# Mutating a minibinder against a hemerythrin family protein

The target is a hemerythrin family protein from a Gammaproteobacteria bacterium.

Target sequence: MGDNSDTGDTTLISWDETDNLNVGEMDSQHQRLFALVNNLHQAMASPHGIDAVSRALEELVDFTRIHFATEEALMTRYAYPDYAKHREEHQVLLQDVGQLLQRFHDGDVLISFAIELDLEAWALRHIEVSDKPLATFLNTKGVF

Starting binder sequence: RKTAAERHKLRIKITDIQYENYLKELEEELEELQESEEGTEEEIEEAKEKIEQLKEDYVEMRALLIRLLEEAERQ

The two are predicted to dock like this:
Amino acid sequence: MGDNSDTGDTTLISWDETDNLNVGEMDSQHQRLFALVNNLHQAMASPHGIDAVSRALEELVDFTRIHFATEEALMTRYAYPDYAKHREEHQVLLQDVGQLLQRFHDGDVLISFAIELDLEAWALRHIEVSDKPLATFLNTKGVF
Amino acid sequence: RKTAAERHKLRIKITDIQYENYLKELEEELEELQESEEGTEEEIEEAKEKIEQLKEDYVEMRALLIRLLEEAERQ
Repeated sequence: MGDNSDTGDTTLISWDETDNLNVGEMDSQHQRLFALVNNLHQAMASPHGIDAVSRALEELVDFTRIHFATEEALMTRYAYPDYAKHREEHQVLLQDVGQLLQRFHDGDVLISFAIELDLEAWALRHIEVSDKPLATFLNTKGVF
Repeated sequence: RKTAAERHKLRIKITDIQYENYLKELEEELEELQESEEGTEEEIEEAKEKIEQLKEDYVEMRALLIRLLEEAERQ
């Protein structure tokens, strides 16, 4: 409290019910991703420095991989017709983020902002353009 | 939900805080090297270069974020 540089509201992106795709596992994992993006923002404002940001970045990227694996397993299990295109979008993002993470570890510490910007923009677009059709397809297969 | 302009304002605020925290950390490192008999002239120069690079990167990043904010406010 006191003279701690309270950043106030560091919530960059908030989940709301219009983001739900009506597939429970996807919805819960999307909420977790939004929380991890906001945790990264909080770490960037923290007096703990580079180590706090590094841990937040690692946690966010690790969960992104888990989330993509979950979606890809669903697509495979139910023979989703657009599997290859959807998986390619996942691979492109992970490749892009991996290159930025390497730059962060090489000392480009303010790149954390660029990583966050890419993930936010990508997440919002990917959920609307690619995850929503997947969720609709899964609903036709009785998956909720 | 925040608008694009509100998100960019928050990013500028966070970038300022991040910069101040990193600068303080690097300045403390430089001070320790200068006060230690073990700090080499090369290590001291490298620490100074890190500080100057950080200042340059911050100026460029902040200018970018301001342009993004101005663009968002026109929409």

All structures here are models, and every effect on binding is a computed estimate that has not been tested by experiment.

Round 1. The starting design serves as the baseline, and the first mutation is Asp57 to Asn, in the binder's second helix. Asp57 lies close to the target's Asp108, which is also negatively charged. Predicted affinity is essentially unchanged. Asn57 donates a hydrogen bond to Asp108, as a neutral amide of about the same size can. Replacing a repulsion with a hydrogen bond looks attractive, but the pair may be too well screened by water for either to matter much. The mutation is not kept.

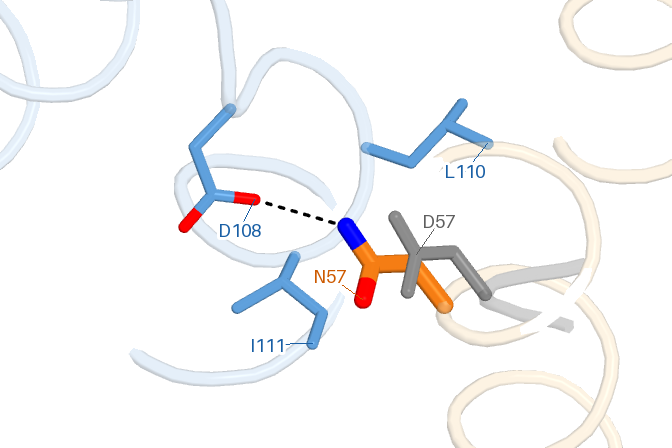
Asp57 to Asn near the target's Asp108, Leu110 and Ile111, with the old side chain in gray, the new one in orange and target residues in blue. These views use one predicted model apiece and draw its polar contacts as dashes; the text goes by what most predictions agree on, which may be fewer bonds.

Round 2. Two residues of the binder's first helix change together, Arg11 to Trp and Asn21 to Leu. Arg11 lies against the target's Leu12, Phe113 and Leu117 and forms salt bridges with Glu116 and Glu120. Asn21 touches the target's Pro47 and hydrogen bonds to the backbone of Ser46. Predicted binding is much weaker, and the binder no longer has a well-defined position on the target, so no new contacts can be described. Tryptophan cannot form salt bridges and a leucine side chain cannot hydrogen bond. Either loss could be responsible, and both mutations are dropped.

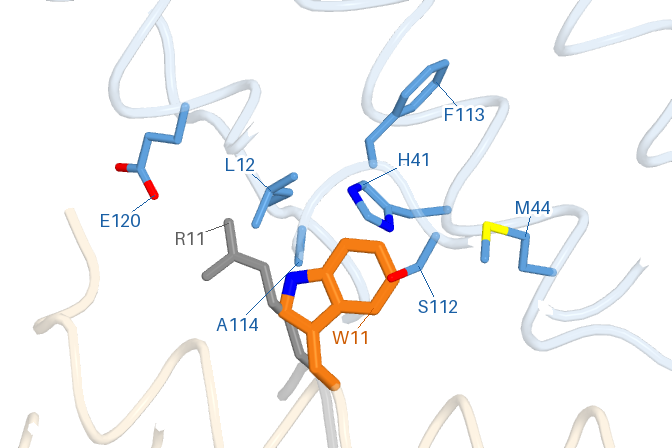
Arg11 to Trp, shown with target residues including Leu12, Phe113 and Glu120.

Round 3. Asn21 to Thr is paired with Tyr22 to Phe. In the baseline, Asn21 meets the target's Ser46 and Pro47, while the neighboring Tyr22 rests against Gly49, Ile50, Val109 and Leu110. The pair is disfavored by the calculation and yields no reliable model of the complex. Threonine may be too short to reach the backbone of Ser46, or the tyrosine hydroxyl may matter in a way its contacts do not reveal. The two effects cannot be separated, and the baseline stands.

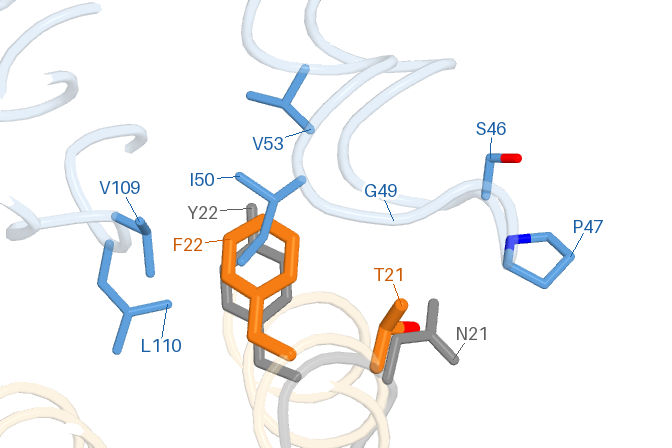
Asn21 to Thr and Tyr22 to Phe beside the target's Ser46, Pro47, Ile50, Val109 and Leu110.

Round 4. The mutation is Gln18 to Val, in the binder's first helix, where the glutamine touches the target's Met44 and Leu110. The calculation finds no appreciable difference in binding. Val18 keeps the contact with Met44 and exchanges Leu110 for Phe113. Elsewhere, the binder's Ile14 reaches the target's Phe113 and its Leu68 reaches Leu117, while its Ile17 leaves Ala45. A small nonpolar side chain is evidently tolerated here, but the gains and losses appear to cancel. Gln18 stays.

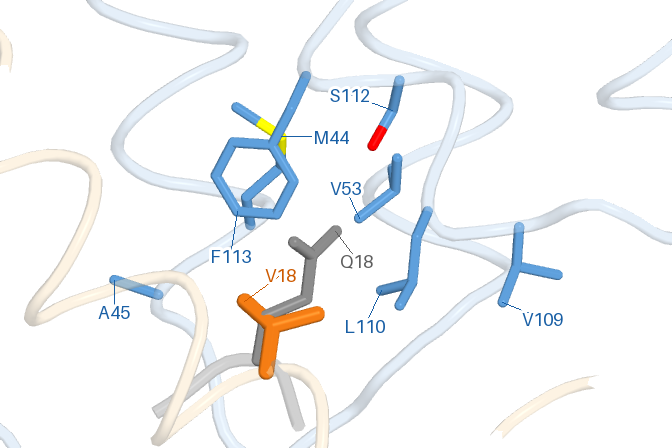
Gln18 to Val among the target's Met44, Leu110 and Phe113.

Round 5. Leu65 to Ile alters a residue of the binder's second helix that has no persistent contact with the target. Predicted affinity stays about level. Ile65 only grazes the target's Phe113. Moving the branch point of a hydrophobic side chain at the margin of the interface probably buries little extra surface, and the baseline is unchanged.

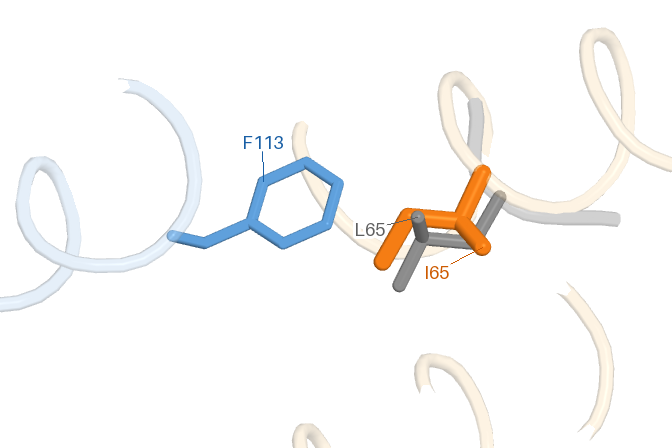
Leu65 to Ile near the target's Phe113.

Round 6. Arg1 to Leu changes the binder's N-terminal residue, which sits in a loop and forms salt bridges with the target's Asp16 and Asp19. Predicted affinity falls sharply, and the modeling cannot settle on a bound arrangement. Leucine offers nothing to a pair of carboxylates. Terminal residues are often dispensable, but this one seems to help fix the binder in place, and Arg1 is retained.

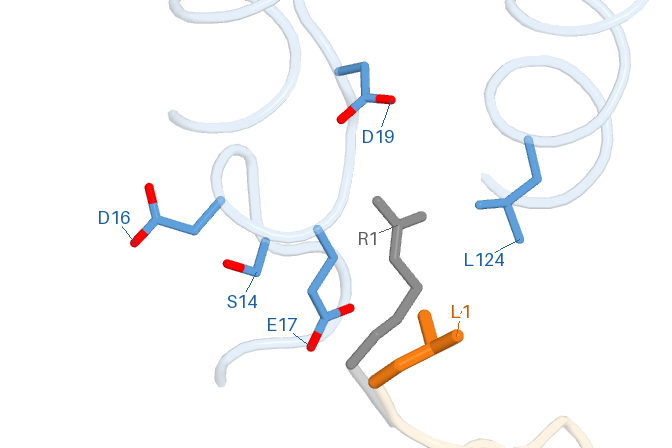
Arg1 to Leu near the target's Ser14, Asp16 and Asp19.

Round 7. Arg1 to Ala puts a methyl group in place of the side chain that pairs with the target's Asp16 and Asp19. This variant is a poorer predicted binder than the baseline, again with no dependable placement on the target. Alanine is too small to be a likely source of clashes, so the result points to the missing salt bridges as the cost. The mutation is discarded.

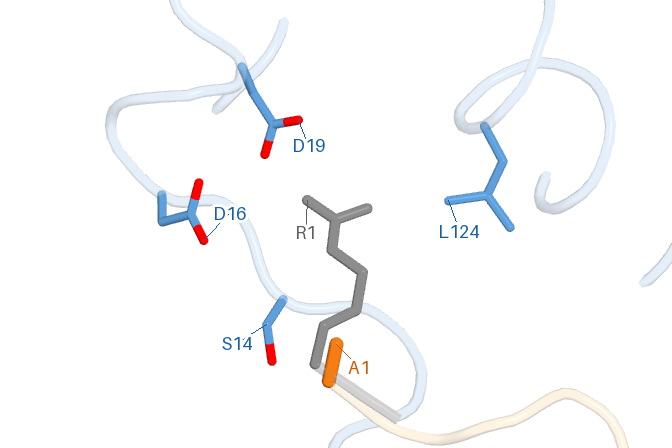
Arg1 to Ala, with the target's Ser14, Asp16 and Asp19.

Round 8. Lys2 to Glu reverses the charge at the next position in the binder's N-terminal loop. Lys2 forms a salt bridge with the target's Asp9 and a hydrogen bond to the backbone of Thr11. The mutation is predicted to weaken binding, and the geometry of the complex becomes uncertain. In the original arrangement a glutamate would face Asp9 with a like charge, so an attraction has probably become a repulsion. Lys2 stays.

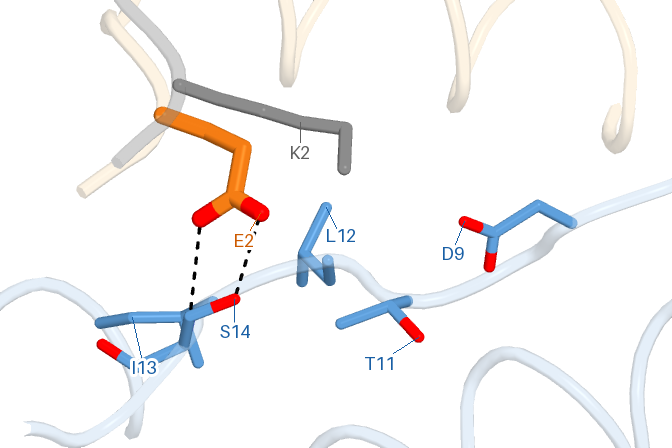
Lys2 to Glu beside the target's Asp9, Thr11 and Leu12.

Round 9. Arg1 to Tyr places an aromatic ring and a hydroxyl group where arginine meets the target's Asp16 and Asp19. The calculation strongly disfavors it and gives no trustworthy bound structure. Tyrosine can donate a hydrogen bond, but like leucine and alanine it is uncharged. The simplest reading of all three variants is that this acidic patch calls for a positive charge. The baseline is still the starting design.

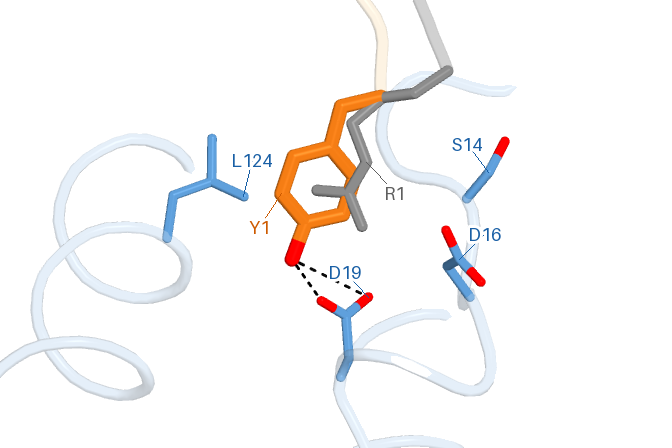
Arg1 to Tyr near the target's Asp16, Asp19 and Leu124.

Round 10. The mutation is Thr15 to Leu, midway along the binder's first helix, where threonine makes no lasting contact with the target. Predicted affinity rises substantially. Leu15 reaches the target's Leu110 and Phe113. The binder also gains contacts from Ile14 to the target's Phe113 and from Leu68 to Leu117, while its Leu10 loses Thr10 and Leu12 and its Arg11 loses Leu12. The likely reason for the gain is that a longer, nonpolar side chain covers hydrophobic surface that threonine could not reach. Leucine also suits a helix better than threonine does. This design becomes the baseline.

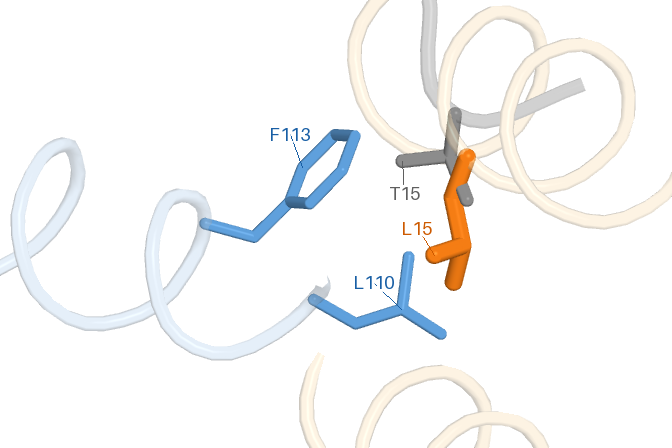
Thr15 to Leu next to the target's Leu110 and Phe113.

Round 11. Ile14 to Val, in the binder's first helix, is combined with Leu65 to Ile, in the second. In the baseline, Ile14 contacts the target's Met44, Ala45 and Phe113, and Leu65 now touches Leu117. Predicted binding is stronger. Val14 keeps the partners of isoleucine and adds the target's His41, whereas Ile65 only brushes Leu117. The smaller valine may let the helix sit closer to the target. Leu65 to Ile was neutral in round 5, which hints that Val14 matters more, but that test used a different baseline and does not settle the question. Both mutations are carried forward.

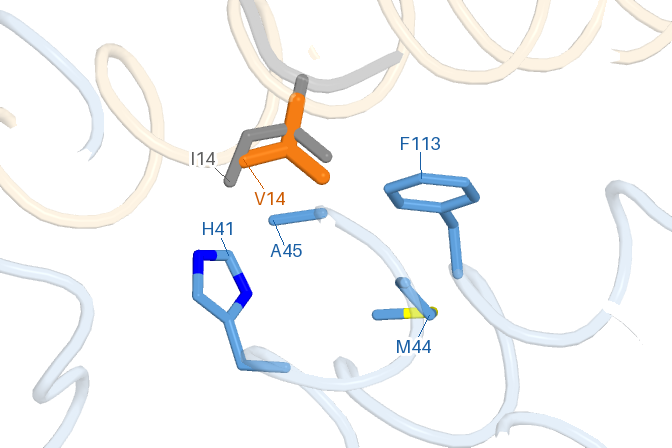
Ile14 to Val among the target's His41, Met44, Ala45 and Phe113.

Round 12. Leu15 to Val shortens the binder side chain that lies against the target's Leu110 and Phe113. Predicted affinity falls. Val15 still touches Phe113 but no longer reaches Leu110. The binder's Gln18 picks up Leu110 instead and loses a hydrogen bond that it makes, in the baseline, to the backbone of the target's Met44. Valine has the short, β-branched shape of the original threonine, so this position seems to need reach as well as nonpolar character. Leu15 is retained.

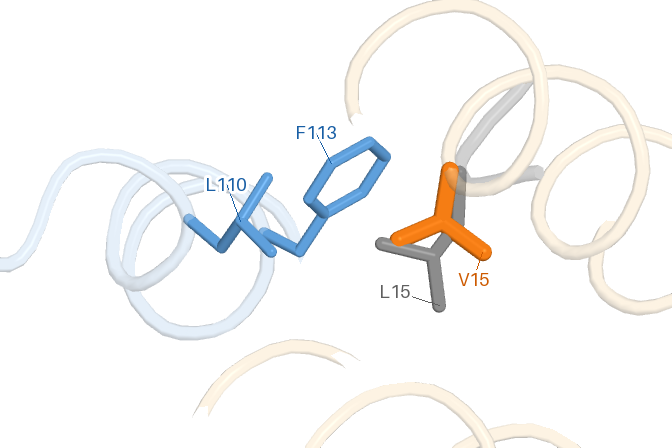
Leu15 to Val, with the target's Leu110 and Phe113.

Round 13. The binder's Arg11 changes to Leu and its Val14 to Ala. Arg11 lies along the target's Phe113 and Leu117 and pairs with Glu116 and Glu120, while Val14 touches His41, Met44, Ala45 and Phe113. The double mutant is a poorer predicted binder. Leu11 keeps the hydrophobic contacts and adds His41 but forms no salt bridges, and Ala14 keeps only Ala45 and Phe113. Among other shifts, the binder's Gln18 gains hydrogen bonds to the target backbone at Ala43 and Ser46, and its Arg1 loses the salt bridge to Asp16. The lost charge, the reduced packing at position 14, or both could explain the result. Neither mutation is kept.

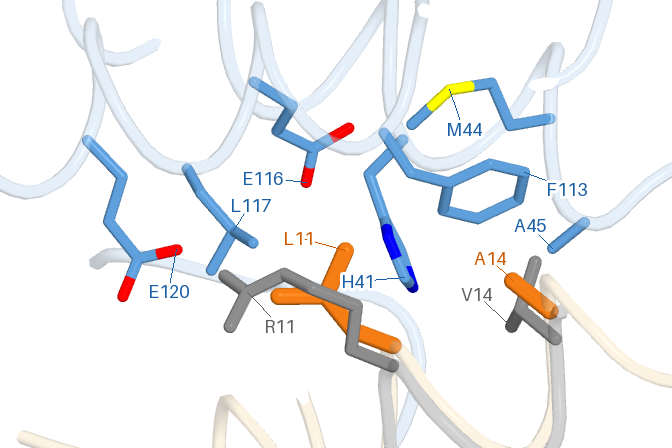
Arg11 to Leu and Val14 to Ala, with target residues including His41, Met44, Phe113, Glu116 and Glu120.

Round 14. Arg7 to Asn and Leu15 to Ile are made together in the binder's first helix. Arg7 rests against the target's Leu12 and forms a salt bridge with Glu120, and Leu15 spans Leu110 and Phe113. The pair is predicted to weaken binding greatly. Asn7 still touches Leu12 and hydrogen bonds to its backbone and to Glu120, but it carries no charge. Ile15, β-branched like valine, contacts only Phe113. The binder's Arg1 also loses the target's Asp16, and its Arg11 loses Phe113. The new hydrogen bonds apparently cannot offset these losses, although the share due to each mutation is unknown. The baseline holds.

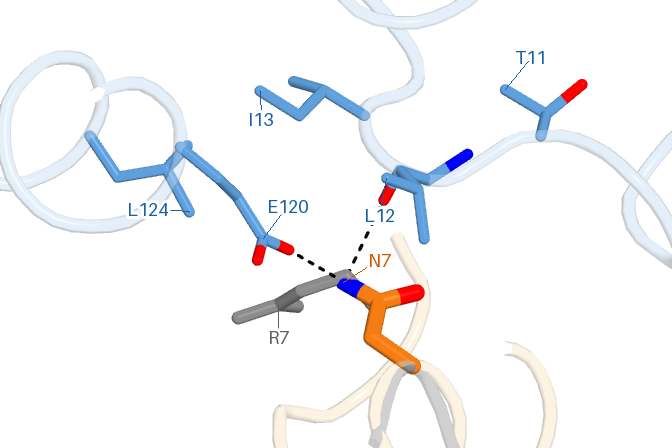
Arg7 to Asn near the target's Leu12, Ile13 and Glu120.

Round 15. Arg7 to Asp is paired with His8 to Tyr. The binder's Arg7 is a charged partner of the target's Glu120, while its His8 makes only glancing contact with Leu117. Predicted binding is far weaker, and no convincing complex emerges. An aspartate would put negative charge near Glu120, which is a plausible cause, though the bulkier Tyr8 may also contribute. Both mutations are dropped.

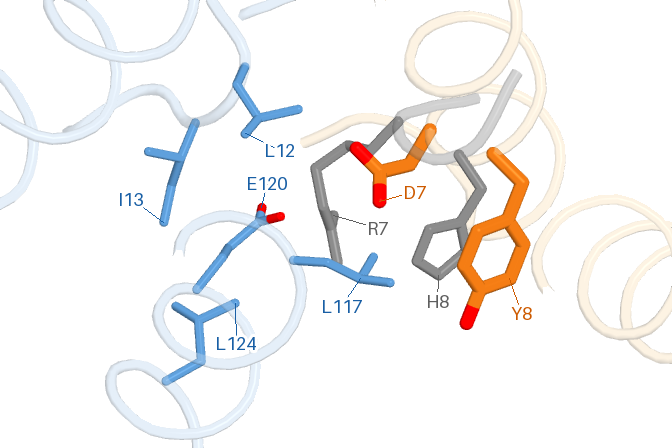
Arg7 to Asp and His8 to Tyr, shown with the target's Leu12, Leu117 and Glu120.

Round 16. Arg7 to Ile, made alone, replaces the binder side chain that touches both Leu12 and Glu120 of the target. Predicted affinity drops steeply. Ile7 keeps the contact with Leu12 but none with Glu120. Farther away, the binder's Ile17 gains the target's Ala45, its Gln18 loses the hydrogen bond to Met44, and its Met61 loses a contact with Ile111. This single mutation shows that the loss of Arg7 can be very costly by itself. Hydrophobic contact with Leu12 seems insufficient without the salt bridge, and the arginine stays.

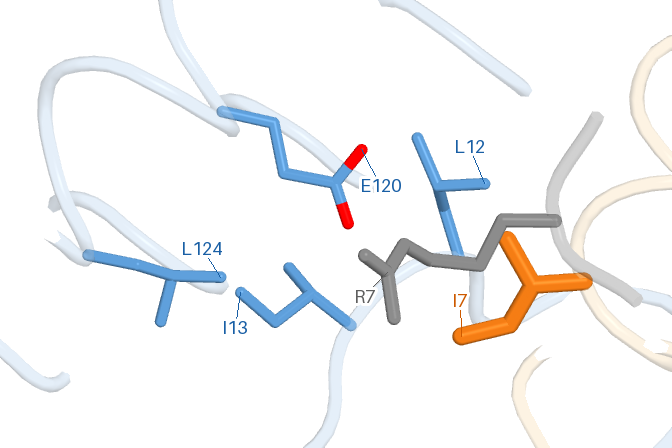
Arg7 to Ile between the target's Leu12 and Glu120.

Round 17. Adjacent residues of the binder's first helix change, Ile17 to Phe and Gln18 to Phe. In the baseline, Ile17 has no stable contact with the target, while Gln18 touches Met44 and Phe113 and hydrogen bonds to the backbone of Met44. The pair is favored by the calculation. Phe17 lies against the target's Ala45 and Ser46, and Phe18 sits among Met44, Ile50, Val53, Val109, Leu110 and Phe113. The glutamine's hydrogen bond is gone, and the binder's Tyr22 gives up Leu110. A large ring probably fills this hydrophobic pocket more completely than glutamine or the valine of round 4, though neither phenylalanine is tested alone. Both enter the baseline.

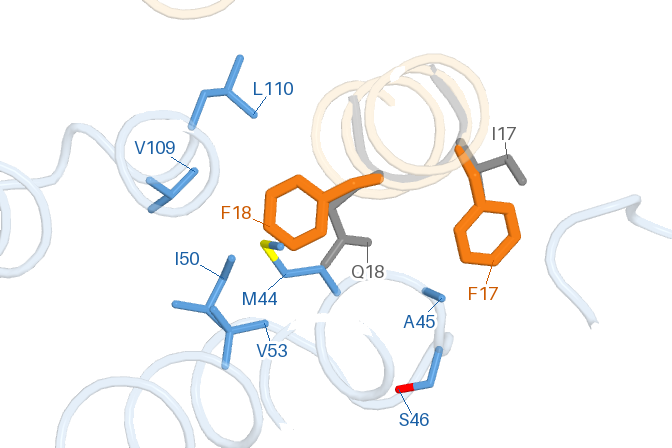
Ile17 to Phe and Gln18 to Phe, with target residues including Met44, Ala45, Ser46, Ile50, Val53 and Leu110.

Round 18. The binder's Arg7 changes to Trp and its Leu15 to Phe. Arg7 contacts the target's Leu12 and pairs with Glu120, and Leu15 contacts Leu110 and Phe113. The result is a much poorer predicted binder. Trp7 lies against Leu12 and Ile13 with no link to Glu120, while Phe15 keeps both partners of the leucine. Among other changes, the binder's Lys2 loses its hydrogen bond to the target's Thr11, its Leu10 loses His41 and its Arg11 loses Phe113. The missing salt bridge would fit the other results at position 7, but crowding by either ring may add to the cost. Neither mutation is kept.

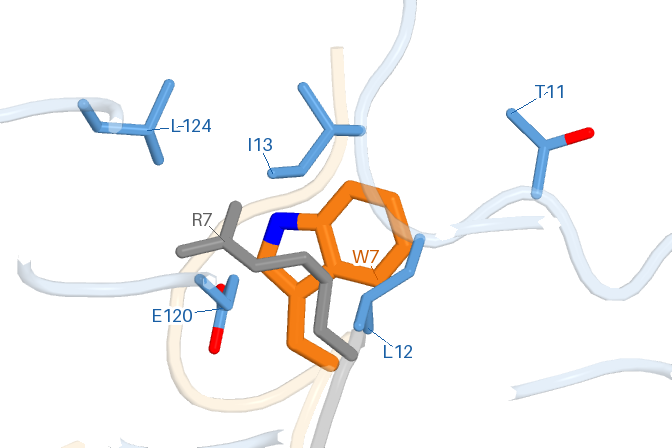
Arg7 to Trp near the target's Leu12, Ile13 and Glu120.

The best design overall is the baseline from round 17, which carries Ile14 to Val, Thr15 to Leu, Ile17 to Phe, Gln18 to Phe and Leu65 to Ile. Its predicted binding is much stronger than that of the starting design, and its interface is modeled with confidence.

Final binder sequence: RKTAAERHKLRIKVLDFFYENYLKELEEELEELQESEEGTEEEIEEAKEKIEQLKEDYVEMRALIIRLLEEAERQ

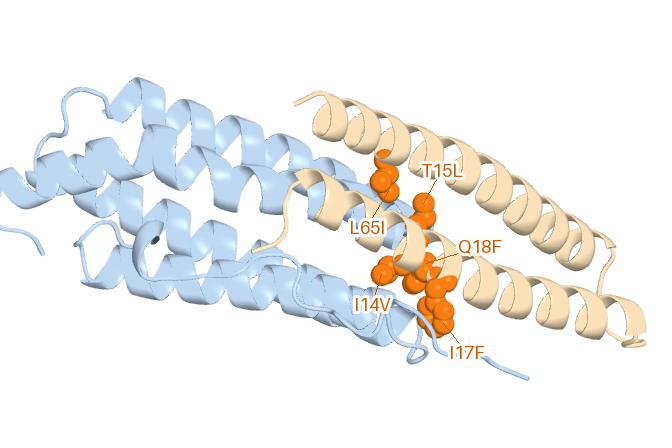
The final complex, with the target in pale blue, the binder in pale orange and the side chains that differ from the start as orange spheres.

Against this target, the predictions favor positive charge at the N-terminal end of the binder. Arg1 pairs with the target's Asp16 and Asp19, Lys2 with Asp9, Arg7 with Glu120, and Arg11 with Glu116 and Glu120. Every variant that puts a neutral or acidic residue at one of these positions is predicted to bind more weakly. The evidence is most direct for positions 1, 2 and 7, since Arg11 is only changed alongside other residues.

Farther along the first helix, the predictions favor nonpolar side chains sized to the surface around the target's Met44, Leu110 and Phe113. The clearest case is leucine at binder position 15, which spans Leu110 and Phe113 where the β-branched residues tried fall short. With less certainty about individual contributions, they favor valine at 14 against the target's His41, Met44 and Ala45, phenylalanine at 17 against Ala45 and Ser46, and phenylalanine at 18 in the pocket lined by Ile50, Val53 and Val109. The binder's Asn21 and Tyr22 are best left as they are on this evidence, and the conservative changes at 57 and 65 make little predicted difference alone. In general, the calculations favor adding hydrophobic contact where the target is nonpolar and incompletely covered, and avoiding mutations that buy it at the price of a salt bridge.